# A Nanobody at a Tyrosine Loop: Case Study of a DUF1877 Domain Protein

A tyrosine flanked by glycines stands in an exposed loop of the target, with acidic residues just before it and a proline just after. Such a loop offers a binder two different opportunities: an aromatic surface to pack against and negative charge to pair with. The target is a DUF1877 domain-containing protein from Bacteroidota, and the binder is a nanobody, a single antibody domain that reaches its target mainly through three loops, CDR1, CDR2 and CDR3.

Target sequence: MGMVGNYLRVSKSDLEEYLADSSKLEDRVYNEETDSDDNLVYIDKSWEGIFFLLTGTGIGNSVKATAPLRWILIAPQEIDPDQDLGYGPACYTSIEQTKEIHNALNKITLDELKNRYNSEAMMELSVYPEIWNDLDALEYLLDNYIVLKEFYEKAALENQAVIIFLN

Starting binder sequence: EVKLVESGGGLVQPGGSLRLSCAASGSLRSLLFVGWYRQTPGKQRDLVADIWGNGRTNYGDSVKGRFTISRDNTKNTVYLQMNSLKPEDTAVYYCYGITLVGKIYWGQGTQVTVSS

Folding the sequences together gives this model.
Amino acid sequence: MGMVGNYLRVSKSDLEEYLADSSKLEDRVYNEETDSDDNLVYIDKSWEGIFFLLTGTGIGNSVKATAPLRWILIAPQEIDPDQDLGYGPACYTSIEQTKEIHNALNKITLDELKNRYNSEAMMELSVYPEIWNDLDALEYLLDNYIVLKEFYEKAALENQAVIIFLN
Amino acid sequence: EVKLVESGGGLVQPGGSLRLSCAASGSLRSLLFVGWYRQTPGKQRDLVADIWGNGRTNYGDSVKGRFTISRDNTKNTVYLQMNSLKPEDTAVYYCYGITLVGKIYWGQGTQVTVSS
């Protein structure tokens, strides 16, 4: 099946709670009320495509991606390296790192991202989920990018950290 | 912490087959993908194949159609089946994996030699 990108914005106190007991993060993101949790957003399978537009590369060459934009997917800290939330442990960005991401996103126009789209390069790099020859792929990617950009704006304004996981 | 250990290398004649194993000491599921690189002396490591948590696979052009990567989560192991081996496949084969935080784990490598 597919791998879905999940982004959760949390207060500092909630982050500290999850670092102390990761089972509480699992309870938070796997319960019957997640659909009503305004702090949790999904970007479907768009996560590597967005990473490519922002950094110019895929996960396999992520050492070439620079912070803060690298942190949109490859964040520098784990919640619990032994926890599996679907496709591995969650990673997170601190409140300050989240603000750095937000500020970097504000410097990039939507037109600039459109110009970075390169279906041939993305297919050659096997950027997940390899739909980049489809007519609607760019629109799909940009629609999810807008959701994510607005998410980071809210997180930055509310002094929140961001937890990222794939399921 | 994940530790990757390769096995299955050796000497084989051209046209032969070998099966490499990469056993993980931690949970294989903590890695976004696991794969194989190979290196000949004095050269950079080249991608051979990788396999993702959802079963998606990628292959280097020089091995496509001849090599097959697979994973067994119950045995915490990734396999590389190498068929129709050529002298050009001679290299040290390294297992590697990467996490969502960008942490990369490398095995110690296993020698594959294809020679008559």
């Amino acid at each position: 099946m597919g791998m879905v990108g999940n982004y959760l914005r949390v207060s500092k106190s909630d982050l500290e709670e999850y670092l102390a007991d990761s089972s509480k993060l699992e309870d938070r993101v796997y319960n019957e009320e997640t659909d009503s949790d305004d702090n949790l957003v999904y970007i479907d399978k768009s996560w590597e495509g967005i990473f490519f537009l922002l950094t110019g590369t895929g996960i396999g060459n992520s050492v070439k991606a620079t912070a803060p934009l690298r942190w949109i997917l490859i964040a520098p800290q784990e919640i619990d390296p032994d926890q599996d939330l679907g496709y591995g442990p969650a990673c997170y960005t601190s409140i300050e790192q989240t603000k750095e991401i937000h500020n970097a996103l504000n410097k990039i126009t939507l037109d600039e991202l459109k110009n970075r789209y390169n279906s041939e390069a993305m297919m050659e790099l096997s950027v997940y989920p390899e739909i980049w020859n489809d007519l609607d792929a760019l629109e799909y990617l940009l629609d999810n990018y807008i959701v994510l950009k607005e998410f980071y704006e809210k997180a930055a304004l509310e002094n929140q950290a961001v937890i990222i996981f794939l399921n | 912490e994940v530790k990757l250990v390769e096995s299955g290398g050796g000497l084989v004649q051209p046209g032969g087959s070998l099966r490499l194993s990469c056993a993980a000491s931690g949970s294989l599921r903590s890695l976004l993908f696991v794969g194989w690189y190979r290196q000949t002396p004095g050269k950079q490591r080249d991608l051979v194949a990788d396999i993702w948590g959802n079963g998606r696979t990628n292959y280097g052009d020089s091995v496509k159609g001849r090599f097959t990567i697979s994973r067994d989560n119950t045995k915490n192991t990734v396999y590389l089946q190498m068929n129709s081996l050529k002298p050009e496949d001679t290299a040290v084969y390294y297992c590697y994996g990467i996490t969502l935080v960008g942490k990369i784990y490398w095995g110690q490598g296993t020698q594959v030699t294809v020679s008559s």

Residues are numbered sequentially along each chain, not by an antibody scheme. The structures and the verdicts on binding are all computed, not measured, and whether any of these designs binds in reality is unknown.

The tyrosine is Tyr87 of the target. In the starting model, the binder's CDR1 lies near it, with Arg29 forming a salt bridge to the target's Asp84. CDR2 brings Trp52 onto the target's Met3 and Trp47, Asn54 onto Met3 and Tyr87, and Arg56 to Glu130. CDR3 places Leu100 and Val101 on a largely nonpolar patch that includes Leu73 and Cys91. This design is the first incumbent, and each mutant is compared with the incumbent of its moment.

## Gly53Leu

Gly53 sits in CDR2 of the binder and has only a faint contact with the target's Tyr87. The mutation puts a branched, nonpolar side chain where there was none.

Leu53 in the binder, when compared with the incumbent, is predicted to produce looser binding, so Gly53 stays. The model does not place the leucine reliably, and the contacts therefore leave the loss unexplained.

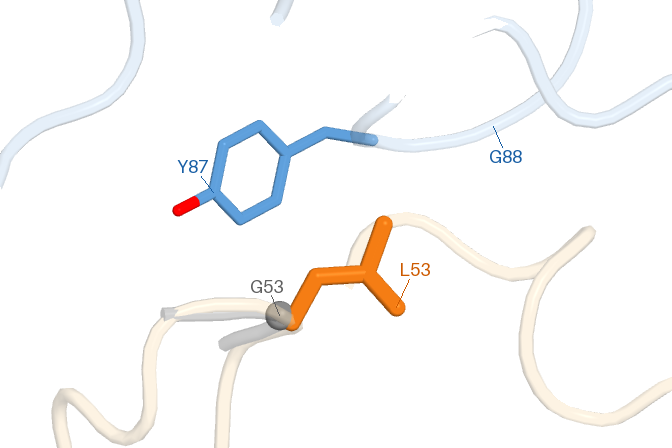
Gly53Leu, with the target's Tyr87 and Gly88; the old side chain is gray, the new one orange and the target's residues blue. These views use one predicted model apiece and draw its polar contacts as dashes; the text goes by what most predictions agree on, which may be fewer bonds.

## Asn58Thr and Val101Phe

This mutant changes two loops of the binder at once. Asn58, in CDR2, hydrogen-bonds to the target's Ser126; Val101, in CDR3, packs against Glu78 and Cys91. Threonine keeps a polar group at 58, while phenylalanine greatly enlarges the side chain at 101.

With Asn58Thr and Val101Phe, the binder is predicted to hold the target far less firmly, and neither mutation is kept. Neither new side chain has a dependable position in the model. Since the two changes arrive together, the large loss cannot be assigned to one of them.

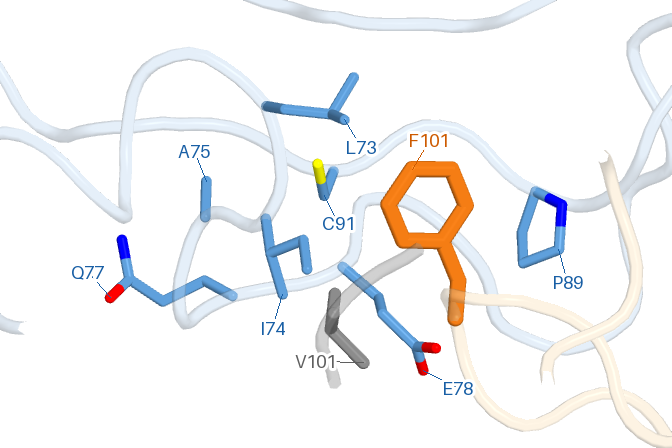
Val101Phe, with the target's Leu73, Ile74, Ala75, Gln77, Glu78, Pro89 and Cys91.

## Ser30Arg

Ser30 lies in CDR1, next to Arg29, and rests against the target's Pro89. The mutation replaces a small polar side chain with a long, positively charged one.

What the Ser30Arg mutant does to predicted binding, relative to the incumbent, is improve it. Arg30 forms a salt bridge with the target's Asp82. The likely reason is this pairing of opposite charges, which serine cannot offer. Arg30 is carried forward.

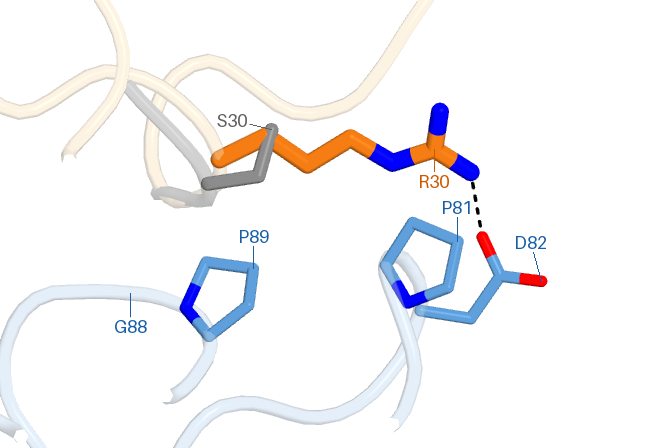
Ser30Arg, with the target's Pro81, Asp82, Gly88 and Pro89.

## Asn54Lys

Asn54, in CDR2, hydrogen-bonds to the backbone of the target's Met1 and packs on Met1, Met3 and Tyr87. Lysine is longer and carries a positive charge.

Lys54 in the binder, when compared with the incumbent, is predicted to produce looser binding, and Asn54 remains. Lysine still packs on Tyr87, but the contacts with Met1 and Met3 are gone, and the binder's Arg56 no longer packs on Glu130. Lysine's charge finds no partner among these contacts, which probably makes it a poor exchange for asparagine.

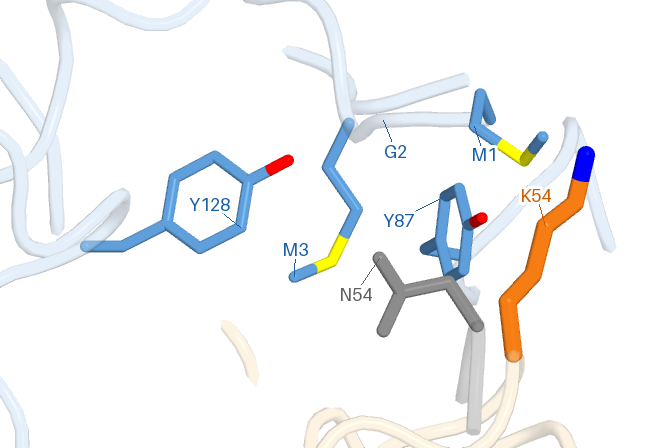
Asn54Lys, with the target's Met1, Gly2, Met3, Tyr87 and Tyr128.

## Leu31Phe and Trp52Leu

Leu31, in CDR1, has no steady contact with the target. Trp52, in CDR2, packs on the target's Met3 and Trp47. One mutation adds an aromatic ring and the other removes one.

With Leu31Phe and Trp52Leu, the binder is predicted to hold the target more firmly, and both are carried forward. Phe31 still makes no steady contact. Leu52 keeps Met3 but exchanges Trp47 for Tyr128. Elsewhere, Arg30 now packs on Pro89, and Asn58 regains its hydrogen bond to Ser126. The smaller nonpolar side chain at 52 may suit this surface better, but the two mutations are never separated, so the credit stays shared.

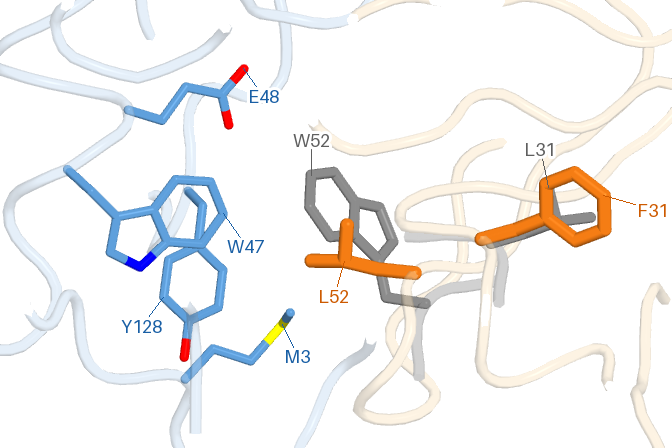
Trp52Leu and Leu31Phe, with the target's Met3, Trp47, Glu48 and Tyr128.

## Leu100Phe

Leu100, in CDR3, packs on the target's Leu73 and Cys91. Phenylalanine is also nonpolar, but larger and aromatic.

What the Leu100Phe mutant does to predicted binding, relative to the incumbent, is improve it. The ring leaves Leu73 and Cys91 and packs instead on Tyr87, Gly88, Pro89 and Leu166. Val101 gains contact with Ala75 and Asn58 packs on Ser126, although Arg30 loses its packing on Pro89. An aromatic ring probably suits the tyrosine-glycine-proline stretch better than leucine does. Phe100 is carried forward.

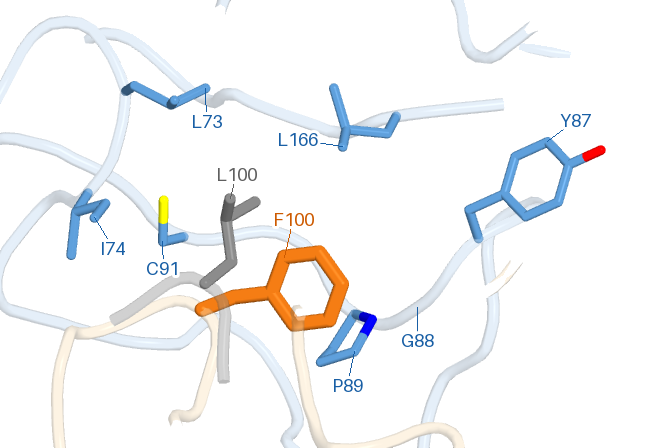
Leu100Phe, with the target's Leu73, Ile74, Tyr87, Gly88, Pro89, Cys91 and Leu166.

## Asn58Tyr and Val101Arg

The same two positions change again, now to different residues. Asn58 hydrogen-bonds to and packs on the target's Ser126; Val101 now packs along Ala75, Pro76, Gln77 and Glu78. Tyrosine brings a large ring to 58, and arginine brings length and charge to 101.

Tyr58 and Arg101 in the binder, when compared with the incumbent, are predicted to produce far looser binding, so Asn58 and Val101 stay. Neither replacement settles into a trustworthy position, and the contacts cannot show which one does the damage.

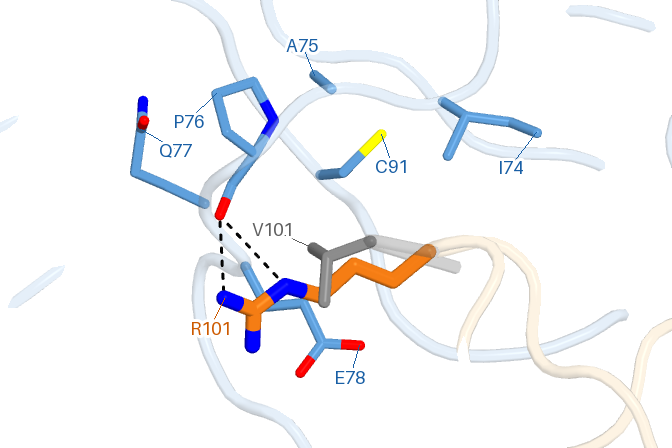
Val101Arg, with the target's Ile74, Ala75, Pro76, Gln77, Glu78 and Cys91.

## Arg29Glu

Arg29, in CDR1, packs on and forms a salt bridge with the target's Asp84, and hydrogen-bonds to the backbone of Gly86. The mutation reverses its charge.

With Arg29Glu, the binder is predicted to hold the target far less firmly, and Arg29 is retained. Glu29 sits close to Asp84, negative beside negative. Repulsion between like charges is the likely reason.

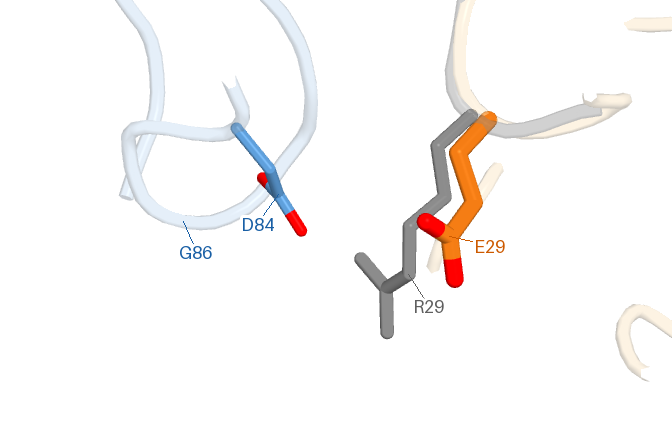
Arg29Glu, with the target's Asp84 and Gly86.

## Arg29Ser

The same arginine, with the same salt bridge and hydrogen bond, now gives way to a short, uncharged side chain.

What the Arg29Ser mutant does to predicted binding, relative to the incumbent, is essentially nothing, and Arg29 stays for now. Ser29 only grazes Asp84, Gly88 and Pro89. The salt bridge therefore seems to add little overall. Set beside the glutamate mutant, this suggests that the wrong charge costs more than the absence of charge.

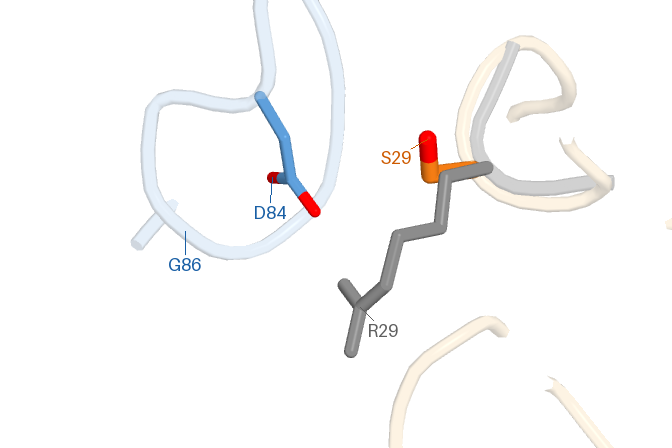
Arg29Ser, with the target's Asp84 and Gly86.

## Gly53Ala

Gly53, in CDR2, lightly touches the target's Met3 and Tyr87. Alanine adds the smallest possible carbon side chain.

Ala53 in the binder, when compared with the incumbent, is predicted to produce looser binding, and glycine is kept. Alanine does pack on Tyr87, yet Phe100 loses its contact with Leu166. That distant loss accompanies the poorer result, but the contacts do not establish a cause.

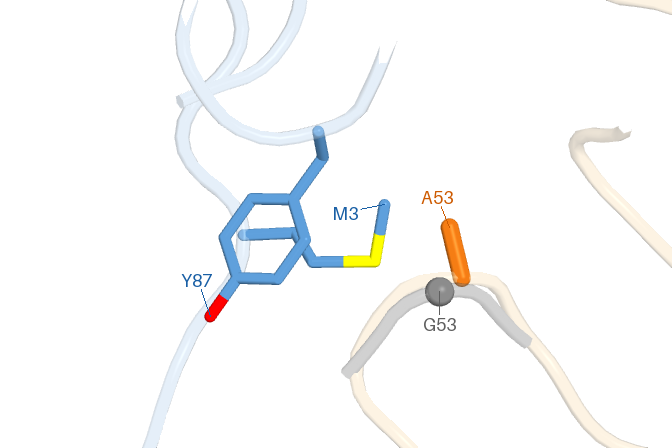
Gly53Ala, with the target's Met3 and Tyr87.

## Phe33Trp

Phe33, in CDR1, packs on the target's Ile59 and Gly60. Tryptophan keeps the aromatic character but is bulkier.

With Phe33Trp, the binder is predicted to hold the target less firmly, and Phe33 remains. Trp33 keeps Ile59 but not Gly60. Asn54 also loses its hydrogen bond to the backbone of Met1, and Asn58 its packing on Ser126. The extra bulk is probably harder to accommodate here.

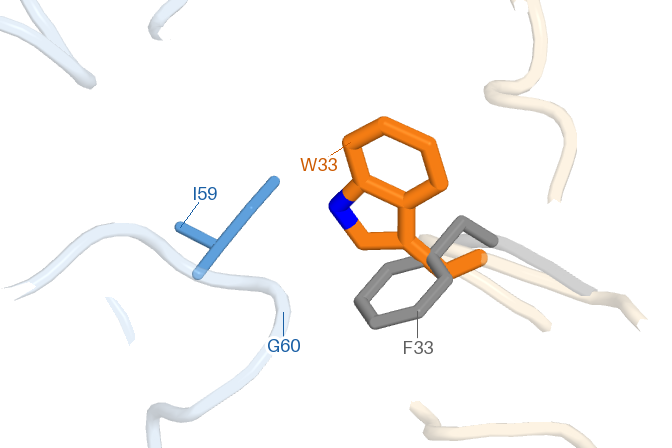
Phe33Trp, with the target's Ile59 and Gly60.

## Asn54Asp

Asn54 hydrogen-bonds to the backbone of the target's Met1 and packs on Met3 and Tyr87. Aspartate is nearly the same size but negatively charged.

What the Asn54Asp mutant does to predicted binding, relative to the incumbent, is improve it. Asp54 keeps Met3 and Tyr87, loses the bond to Met1, and both packs on and hydrogen-bonds to Tyr128. Phe100 lets go of Tyr87. The new polar contact with Tyr128 may account for the gain. Asp54 is carried forward.

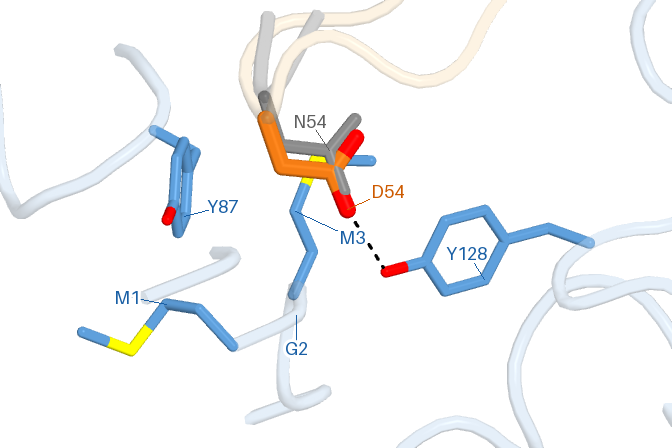
Asn54Asp, with the target's Met1, Gly2, Met3, Tyr87 and Tyr128.

## Arg29Ser, Arg56Ala, Ile98Leu and Ile104Glu

Four mutations arrive together. Arg29 has its familiar contacts with Asp84 and Gly86. Arg56, in CDR2, packs on the target's Tyr128 and Pro129 and forms a salt bridge with Glu130. In CDR3, Ile98 grazes Ile59 and Ser62, and Ile104 grazes Val63.

Ser29, Ala56, Leu98 and Glu104 in the binder, when compared with the incumbent, are predicted to produce tighter binding, and all four are carried forward. Two salt bridges disappear, and Ala56 retains only Tyr128. Leu98 lightly touches Val63 and Ile74 as well as its old neighbors, Glu104 packs on Val63, and Leu32 gains Ile74. Arg29Ser alone was neutral in an earlier incumbent, so the gain probably lies with the other three or with the combination; the contacts do not say which.

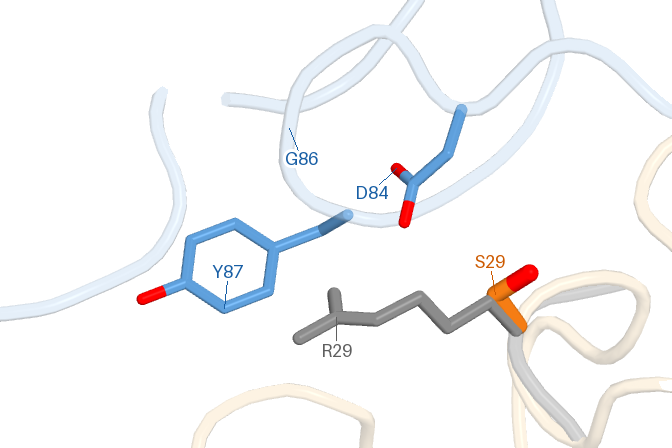
Arg29Ser, one of the four mutations, with the target's Asp84, Gly86 and Tyr87.

## Asp54Asn

This mutation restores asparagine at 54. Asp54 packs on the target's Met3, Tyr87 and Tyr128, with a hydrogen bond to Tyr128.

With Asp54Asn, the binder is predicted to hold the target just as firmly, and Asp54 stays. Asn54 regains the backbone of Met1 and also hydrogen-bonds to Tyr128, while Arg30 packs on Pro81. Either residue seems able to satisfy this polar spot, so aspartate's earlier advantage may depend on its surroundings.

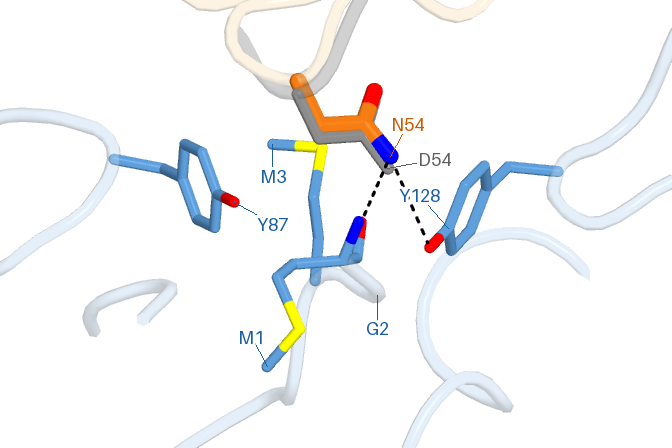
Asp54Asn, with the target's Met1, Gly2, Met3, Tyr87 and Tyr128.

## Phe100His

Phe100 packs on the target's Gly88, Pro89 and Leu166. Histidine is still aromatic, but smaller and polar.

What the Phe100His mutant does to predicted binding, relative to the incumbent, is essentially nothing, and Phe100 is kept. His100 loses Leu166 but gains a hydrogen bond to the backbone of Tyr87, and Arg30 gains one to the backbone of Pro81. Polar gains probably offset the lost nonpolar contact.

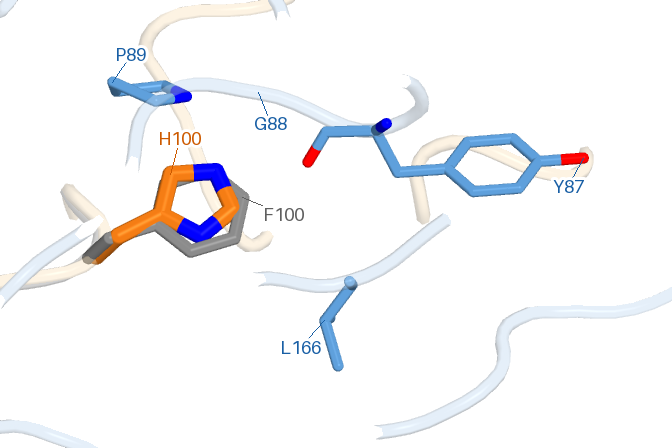
Phe100His, with the target's Tyr87, Gly88, Pro89 and Leu166.

## Asn58Gln

Asn58 hydrogen-bonds to and packs on the target's Ser126. Glutamine carries the same polar group on a longer chain.

Gln58 in the binder, when compared with the incumbent, is predicted to produce equivalent binding, and Asn58 stays. The packing on Ser126 survives while the hydrogen bond does not, which suggests that this bond contributes little by itself.

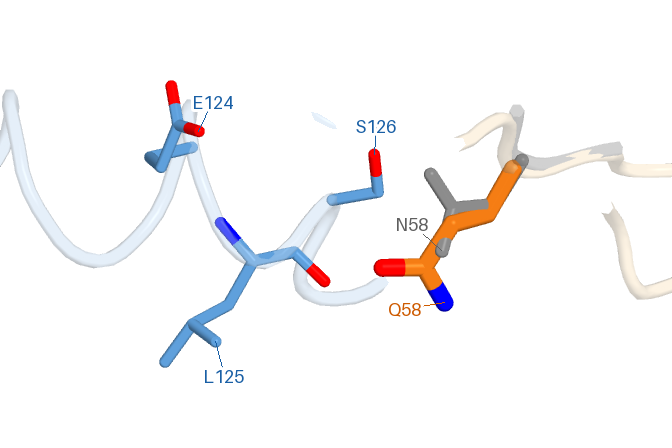
Asn58Gln, with the target's Glu124, Leu125 and Ser126.

## Gly53Pro

Gly53 again has only light contacts with the target's Met3 and Tyr87. Proline is nonpolar and stiffens the chain.

With Gly53Pro, the binder is predicted to hold the target just as firmly, and glycine is retained. Pro53 packs on both residues, and Arg30 packs on Pro81. These added contacts bring no predicted gain, and they do not explain why proline fares better here than alanine or leucine did in earlier incumbents.

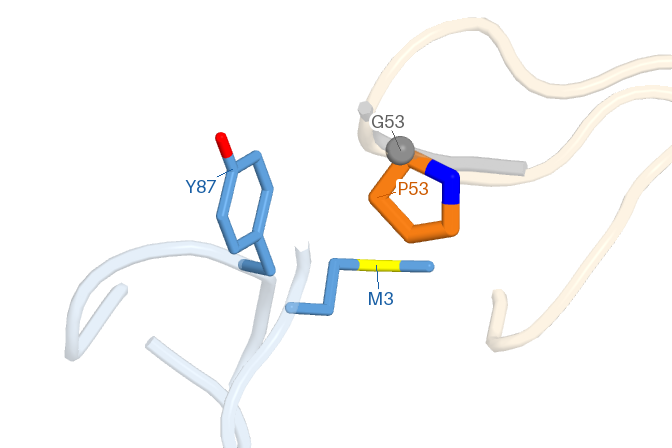
Gly53Pro, with the target's Met3 and Tyr87.

## Ala56Met

Ala56 packs on the target's Tyr128. Methionine offers a longer, flexible, nonpolar side chain.

What the Ala56Met mutant does to predicted binding, relative to the incumbent, is essentially nothing, and Ala56 stays. Met56 reaches Pro129 and Glu130 as well as Tyr128, but the wider contact earns no predicted advantage.

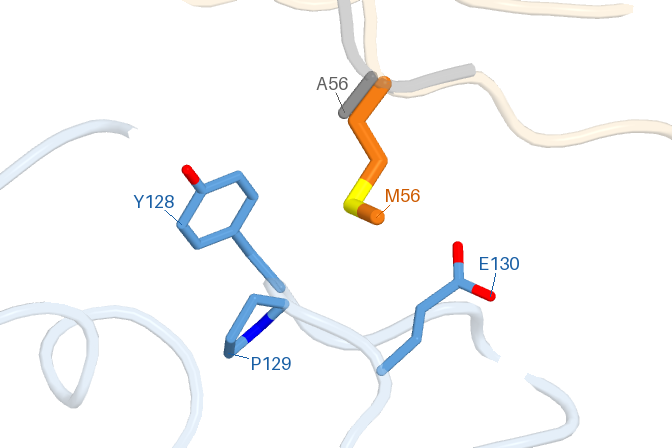
Ala56Met, with the target's Tyr128, Pro129 and Glu130.

## The overall best

The best design is the mutant that gained Ser29, Ala56, Leu98 and Glu104 on top of Arg30, Phe31, Leu52, Asp54 and Phe100. Its predicted binding is far better than that of the starting design, and its interface is modelled with confidence.

Final binder sequence: EVKLVESGGGLVQPGGSLRLSCAASGSLSRFLFVGWYRQTPGKQRDLVADILGDGATNYGDSVKGRFTISRDNTKNTVYLQMNSLKPEDTAVYYCYGLTFVGKEYWGQGTQVTVSS

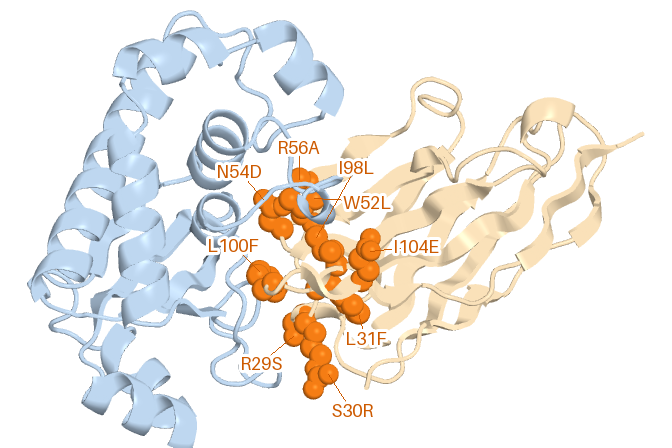
The whole final complex, with the target pale blue, the binder pale orange and the side chains that differ from the start shown as orange spheres.

## What this target wants from a binder

The predictions favor a positive charge at binder position 30, where arginine meets the target's Asp82. At 29, they warn against a negative charge near Asp84, but serine serves as well as arginine. At 33, phenylalanine is preferred to the bulkier tryptophan against Ile59 and Gly60.

In CDR2, position 54 favors a compact polar side chain, asparagine or aspartate, near Met3, Tyr87 and Tyr128; lysine is disfavored. Leucine at 52 belongs to a successful pair, though its own share is unknown. Position 53 accepts glycine or proline, while alanine and leucine fare worse for reasons the contacts leave open. Position 56 does not need a charge, and alanine does as well as methionine. At 58, asparagine and glutamine are equivalent beside Ser126.

In CDR3, position 100 favors an aromatic side chain against the Tyr87-Gly88-Pro89 stretch, with phenylalanine and histidine equivalent. Valine at 101 is the cautious choice along Ala75 to Glu78: both mutants that replace it are predicted to bind far worse, though each also changes Asn58. Leu98 and Glu104 come from a favorable group, and their separate value remains untested.

The broader lesson is that extra contacts are not a goal in themselves. Here the predictions favor matching charge, size and aromatic character to each patch of the target, and several added contacts bring no expected gain.